# Designing a minibinder for an SKP1-like protein

The target is an SKP1-like protein from *Turnera subulata*, possibly a single domain of it.

Target sequence: MSTSSEKMITLLSSDGEEFVVEEAVAFQSQTIKHMIEDGCADQSIPLPNVPGRTLSKVVEYCKKHTSSDENKEPELMAWDVEFTKVDQDTLFDVLLASNFLDIKNLLDLVCQTVAVMIKEIHKTFHIKNDYTAEEEVRRENQWAFE

Starting binder: DEEKEEPEELAETIKPLVEAFLKEDEDFANFRLDVEAVEDGGKYRPVFILTEEEEVDGYEVYDRYATNLNGEVLSYTRTVRPQ

Co-folded model of the target and the binder:
């Protein structure tokens, strides 16, 4: 799978965990790409704002999006949907990391996922409360009669 | 508290992205999104504030939802004003 790669990059998480990835995978992050281009590739690249559990998820995304054929976009989109099916604290940690590491596609994916969650919460809230603005106006008519 | 401003900067970054995705849905085109960074137990957590205005029977109705990512509605406020 990675037999054509000539260069491996070592990433060091904020809590000291090391991740060894192909340079092409690391290039998904503009932040890491700039560090490599500035000559920091010969040593581990410290990521002081990204703990290992979060970096593991980020690396998983970057590997998938480096090895995938763009012509198979529907399969990649399905993978992305499954990738975001994590608890909300993990999702937010990945959001923070994608912003810090400047991984635009991952940031967009997580923000889209957040938007879907907000819409579902809003729809669920309206169903559970089962009343309308008209009903609320009648209940709060103090303003109208005073 | 003297925590870093990074959480507030992140909220400013994600607000327009999340809002743009919301507004792709016509049902949410009239909603306004705000994002606040709230510290809980030493950890930053976002609170999403969704605001909607509508008119009913000559009254202006303003709805405000504050939610988190755990699927909880933290507050709901409805204000009714005659036009």
């Amino acid at each position: 799978m990675s037999t054509s790669s000539e260069k491996m990059i070592t990433l060091l998480s904020s809590d000291g965990e090391e991740f060894v990835v192909e340079e092409a995978v690391a290039f998904q992050s503009q932040t890491i790409k700039h560090m490599i281009e500035d000559g920091c590739a010969d040593q581990s690249i410290p990521l002081p704002n990204v703990p290992g559990r979060t970096l593991s998820k980020v690396v998983e995304y970057c590997k998938k999006h480096t090895s995938s054929d763009e012509n198979k976009e529907p399969e990649l989109m399905a993978w992305d949907v499954e990738f975001t099916k994590v608890d909300q604290d993990t999702l937010f940690d990945v959001l923070l990391a994608s912003n810090f590491l400047d991984i635009k596609n991952l940031l967009d994916l997580v923000c889209q996922t957040v938007a879907v969650m907000i819409k579902e919460i809003h729809k669920t809230f309206h169903i559970k409360n089962d009343y309308t603005a008209e009903e609320e106006v009648r209940r709060e008519n103090q303003w109208a009669f005073e | 508290d003297e925590e870093k401003e990074e959480p507030e900067e992140l909220a400013e970054t994600i607000k327009p992205l999340v809002e743009a995705f919301l507004k792709e849905d016509e049902d949410f085109a009239n909603f306004r999104l705000d994002v606040e960074a709230v510290e809980d137990g030493g950890k930053y957590r976002p609170v999403f504030i969704l605001t909607e205005e509508e008119e009913v029977d000559g009254y202006e109705v303003y709805d405000r939802y504050a939610t988190n990512l755990n699927g909880e509605v933290l507050s709901y406020t409805r204000t009714v004003r005659p036009q």

Every structure and binding outcome here comes from computation, and none has been measured.

## The binder's helix and the central hydrophobic patch

We begin with the binder mutations L22A and L33E, and the call is far weaker predicted binding than the starting design. Binder L22, on the helix, normally rests against target A115, I118 and K119, while L33, on the first strand, grazes I118. Shrinking one leucine and charging the other plausibly spoils this hydrophobic patch, but the candidate has no reliable modelled pose to confirm that.

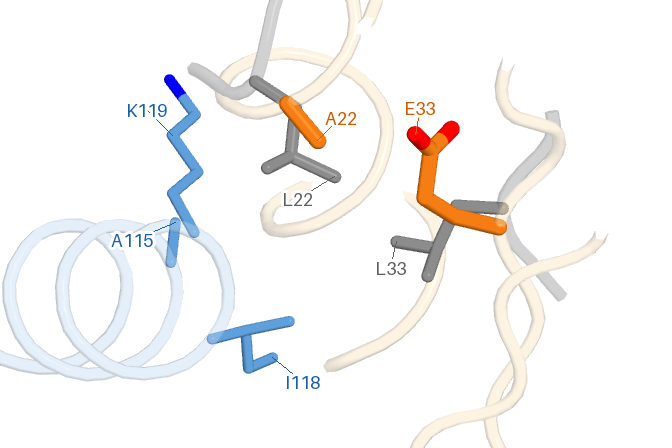
L22A and L33E near target A115, I118 and K119, with old side chains gray, new ones orange and target residues blue. Only one of the repeated predictions is pictured each time, with dashes for its possible hydrogen bonds; some don't hold up in repeat predictions, and the text doesn't count them.

Now, when it comes to F28M, F48V and E54L, predicted binding gets worse. In the binder, loop residue M28 still meets target K119 and H122, and position 54 stays peripheral. The smaller V48, on the second strand, keeps target I118 but loses V114, a possible cause.

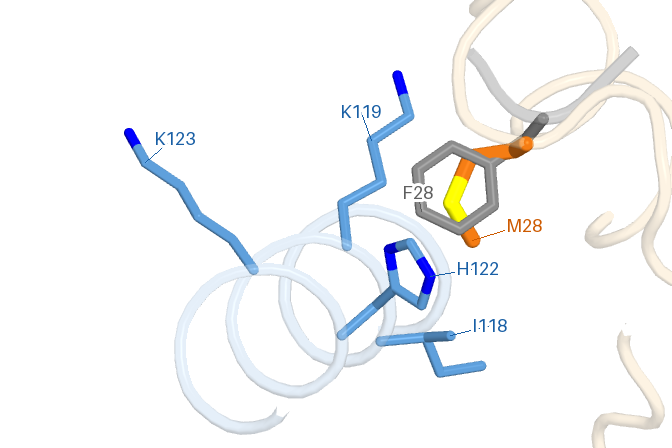
F28M beside target K119 and H122.

On the matter of L17R and K43R, predicted binding improves, making this the best design so far. Binder R17 keeps the leucine's contacts with target L107 and C111, as arginine's long hydrocarbon stem allows. R43, on the second strand, retains the salt bridge to target D93 and adds packing against F92. The pose also shifts, so neither mutation gets sole credit. Both carry forward.

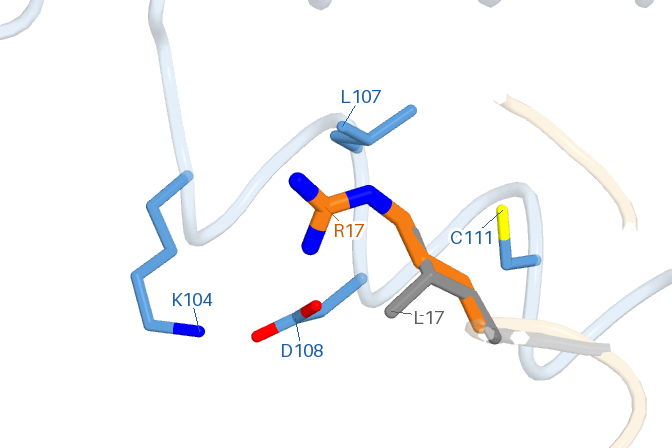
L17R near target L107, D108 and C111.

With L10F and R78H, the call is unchanged predicted binding relative to the best design so far. The binder's new helix phenylalanine spreads from target F92 onto L95 and L96, and H78, on the last strand, hydrogen-bonds to target E136. Meanwhile, binder E52 loses its hydrogen bond to target H122. The added contacts bring no net gain, and neither mutation stays.

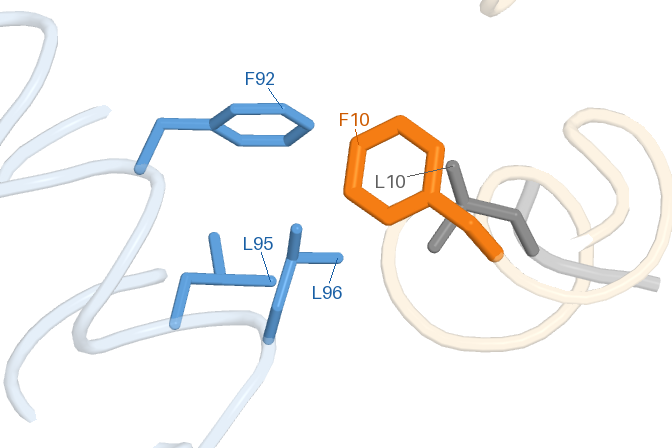
L10F against target F92, L95 and L96.

## The strands and the target's acidic edge

When it comes to R43L, R45K and R78A, predicted binding gets much worse. Binder K45 preserves a salt bridge to target D89, and position 78 was only loosely engaged. L43, however, loses both target D93 and F92, and the pose moves. Removing the positive charge beside that aspartate is the likeliest culprit.

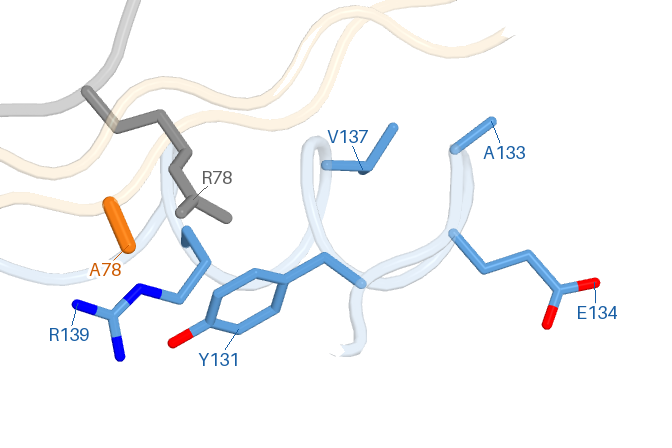
R78A near target A133, E134 and R139.

As for R43I, L50F and R78H, predicted binding suffers. Binder F50 touches target I118 as the leucine did, and H78 again bonds to target E136. I43 has no lasting contact with the target, which strengthens the suspicion that a hydrophobic side chain cannot replace this arginine.

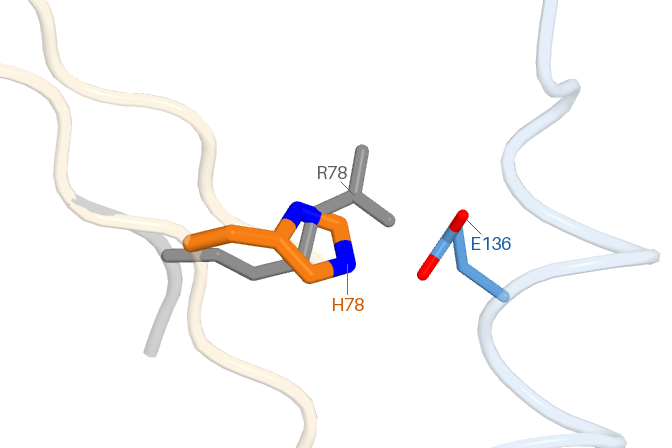
R78H beside target E136, with the old binder laid onto the new pose.

For E2K and P46W, the call is no real change in predicted binding. Binder position 2 goes from brushing target N49 to having no stable partner. W46, on the second strand, lies against target F92 just as proline did, so there seems to be room here, though bulk brings no evident reward.

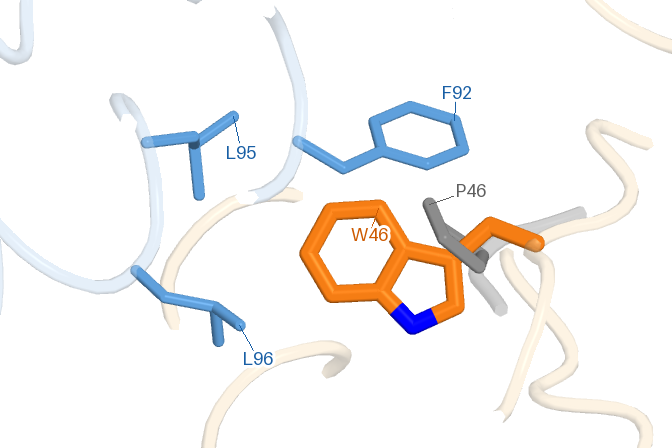
P46W near target F92, L95 and L96.

Now, with L10R, F21W and R43Y, predicted binding gets worse. Binder R10 trades target F92 for L96, and W21 keeps target C111 and Q112 but loses D108. Y43 gives up the D93 salt bridge, and the pose shifts. Any of these could matter, but another uncharged residue at 43 accompanies a decline.

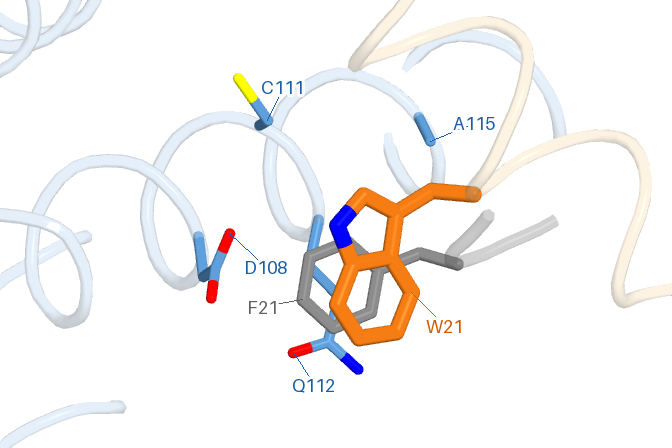
F21W beside target D108, C111 and Q112.

## The helix and the flanking loops

On the matter of I14R and E72Q, predicted binding suffers. Binder position 72 only skims target I121, before and after. R14, on the helix, keeps target L95 and reaches N99, but it brings a charge into largely hydrophobic surroundings without forming a salt bridge, which may be the cost.

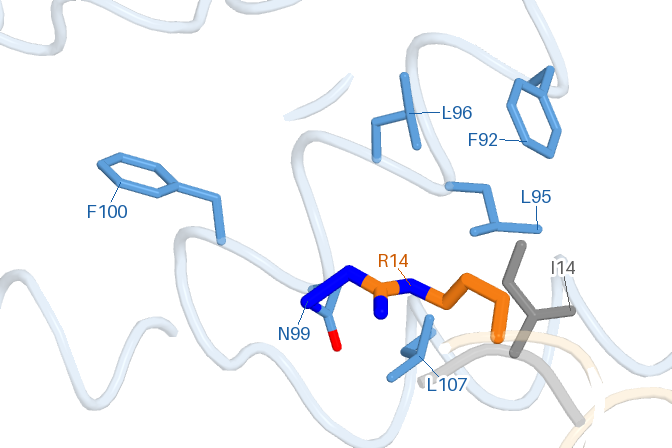
I14R among target F92, L95 and N99.

The call on D25E and G71V is weaker predicted binding. Binder E25 keeps the salt bridge to target K119, and V71 turns a glancing contact with target M117 and I121 into real packing. The contacts don't explain the decline. The pose does shift, and valine may restrict a loop that relies on glycine's flexibility.

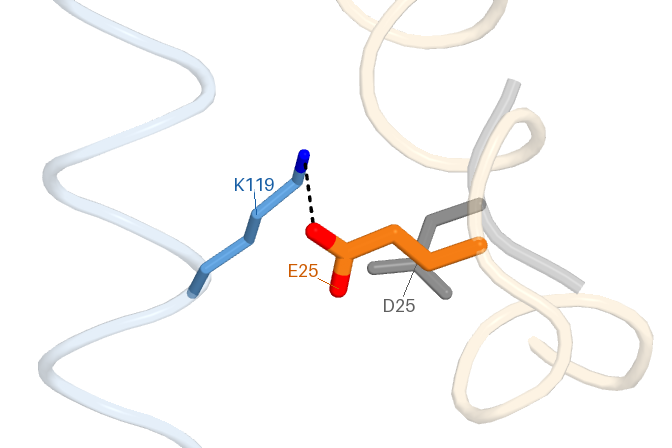
D25E beside target K119.

When it comes to L50F and N68D, predicted binding stays where it was. Binder F50 extends from target I118 to I121, and loop residue D68 settles against target Q88, while binder Y65 loses target H122. L50F now looks tolerable, as R78H did, pointing further toward R43I as the earlier problem.

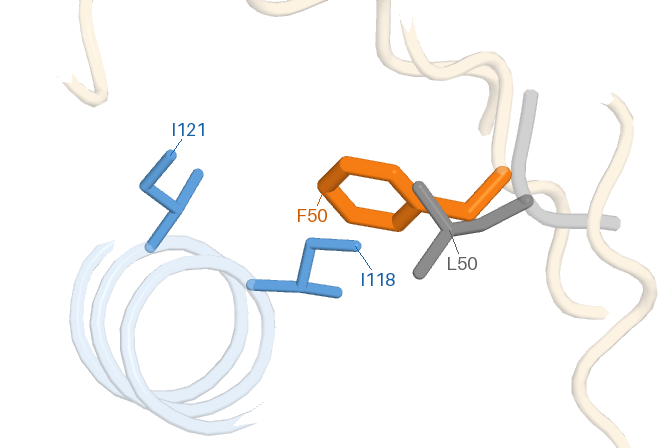
L50F against target I118 and I121.

As for L10Y, L22I and L69T, predicted binding is essentially unaffected. Binder Y10 moves from target F92 to L96. I22 keeps target A115, I118 and K119, suggesting that a similarly sized hydrophobe serves there. Loop residue T69 still touches target Q88 and F92, though it loses V114 and the backbone hydrogen bond to Q88.

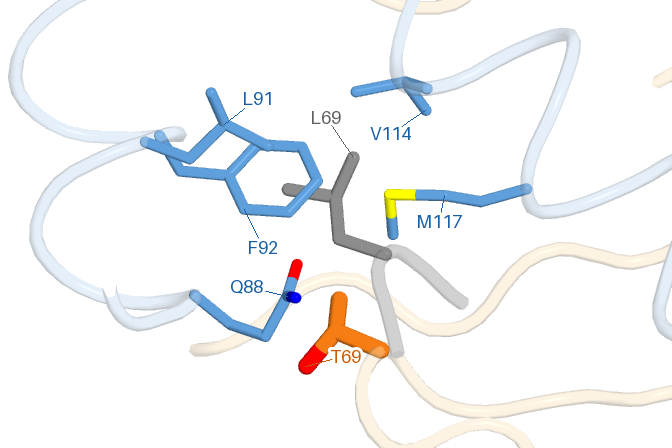
L69T near target Q88, F92 and V114.

## Around target C111, K119 and Q88

With F21H and Y76I, the call is about the same predicted binding. Binder H21 stays against target C111 and Q112 and hydrogen-bonds to D108, a sensible fit for a polar ring. On the last strand, I76 covers target F125 as tyrosine did, so an aromatic seems optional there.

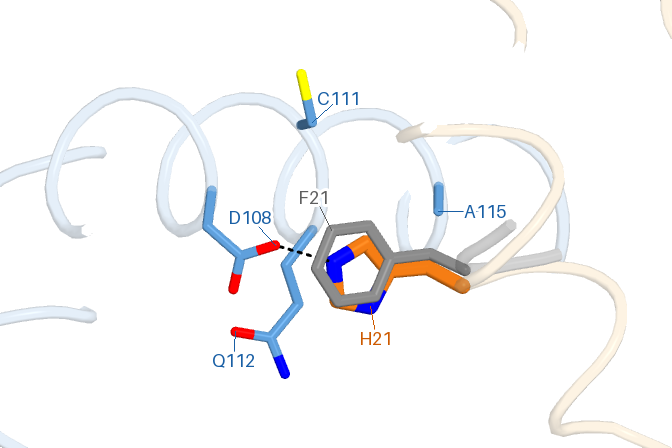
F21H beside target D108, C111 and Q112.

Now, for F21D and T67I, predicted binding holds steady. Binder D21 leaves target D108, C111 and Q112 for A115 and a salt bridge with K119, which binder D25 loses in turn. I67, on the third strand, keeps threonine's contact with target I121. Gains and losses may simply cancel.

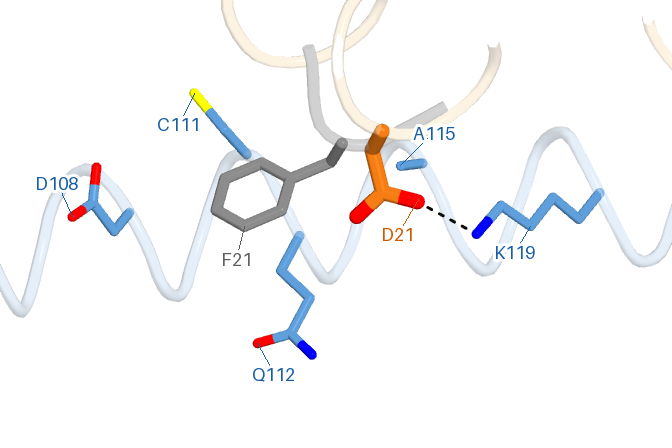
F21D near target C111, A115 and K119.

On the matter of F28H, F48I and R78A, predicted binding suffers badly. Binder H28 retains target K119 and H122, even adding a hydrogen bond to the latter, and A78 remains peripheral. I48 loses target V114, just as valine did, and binder L69 loses its backbone bond to target Q88. Both candidates replacing F28 and F48 fall back, so at least one ring probably matters.

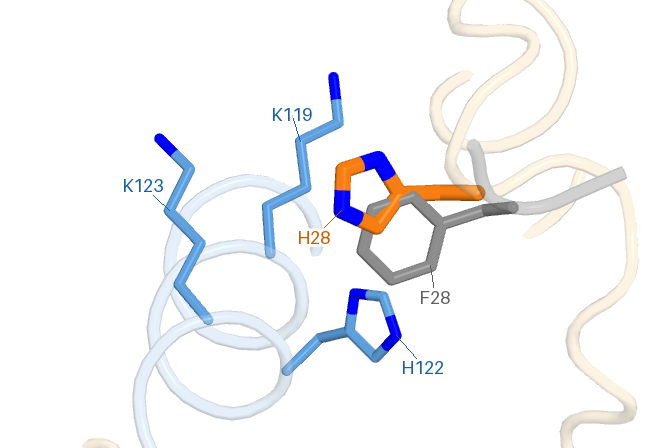
F28H beside target K119 and H122.

The call on D25Q, L69R and E72D is far weaker predicted binding. Binder Q25 loses the salt bridge to target K119, and D72 drifts clear of the target. R69 gains a salt bridge to target D89 but gives up V114 and the backbone bond to Q88, and the pose shifts. T69 shed those same contacts without a net cost, so the new charge or the accompanying mutations are likelier explanations.

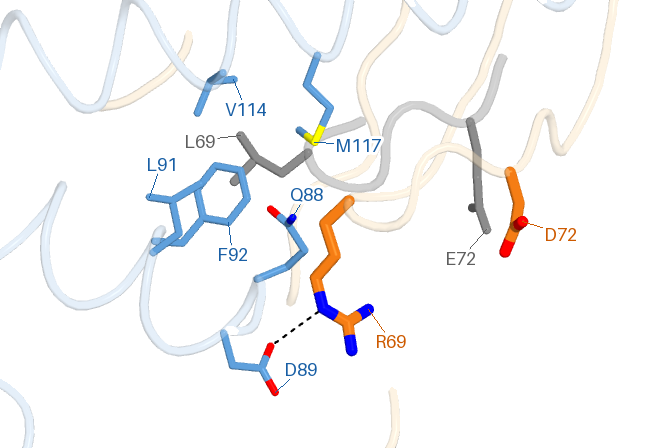
L69R and E72D, with target Q88, D89, F92 and V114.

When it comes to P46L, T67I and N70G, predicted binding gets better, and all three are kept. Binder L46 stays on target F92, I67 now spans target I118 and I121, and G70 eases away from target Q88. Binder L10 also gains target L95 and N99, and I14 gains C111, although D25 loses its salt bridge. Leucine may suit a strand better than proline, and glycine may relax the loop. T67I appeared earlier without a net gain, so the credit belongs to the combination.

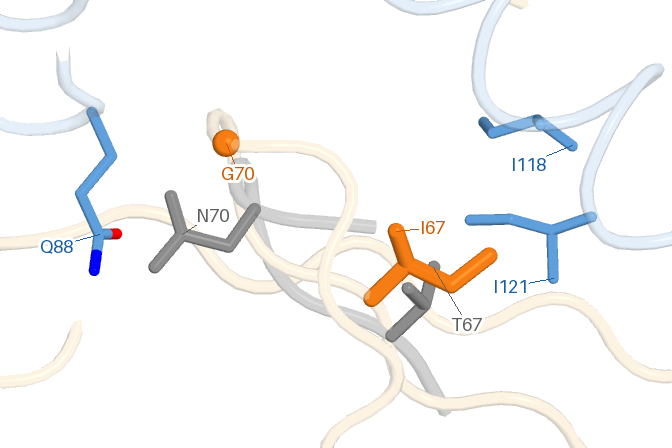
T67I and N70G, with target Q88, I118 and I121.

## The whole interface

That candidate is the best overall, carrying L17R, K43R, P46L, T67I and N70G. Its modelled interface is confident, and it is predicted to bind far better than the starting design.

Final binder: DEEKEEPEELAETIKPRVEAFLKEDEDFANFRLDVEAVEDGGRYRLVFILTEEEEVDGYEVYDRYAINLGGEVLSYTRTVRPQ

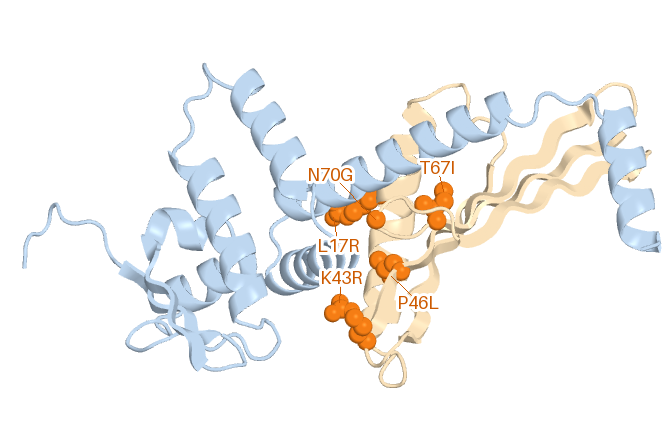
The final complex, with the target pale blue, the binder pale orange and side chains that differ from the start as orange spheres.

So what does this target want? The predictions favor hydrophobic coverage from target F92 and L95 through C111, V114, I118 and I121. Binder L10, I14, V18 and L22 supply it from the helix, and L46, F48, I67 and L69 from the strands and adjoining loop. Keeping phenylalanine at both 28 and 48 is the safer choice.

At the edges, they favor positive charge, especially binder R43 facing target D89 and D93. In the final model, binder R45 also pairs with target D89, and R17 with target D108. Binder positions 10, 21, 46, 50 and 76 appear more accommodating.

The predictions argue against an uncharged residue at binder position 43. More tentatively, since these mutations came in groups, they discourage shrinking L22, putting charge at 14, 33 or 69, and replacing G71 with valine. Extra contacts alone often leave predicted binding no better.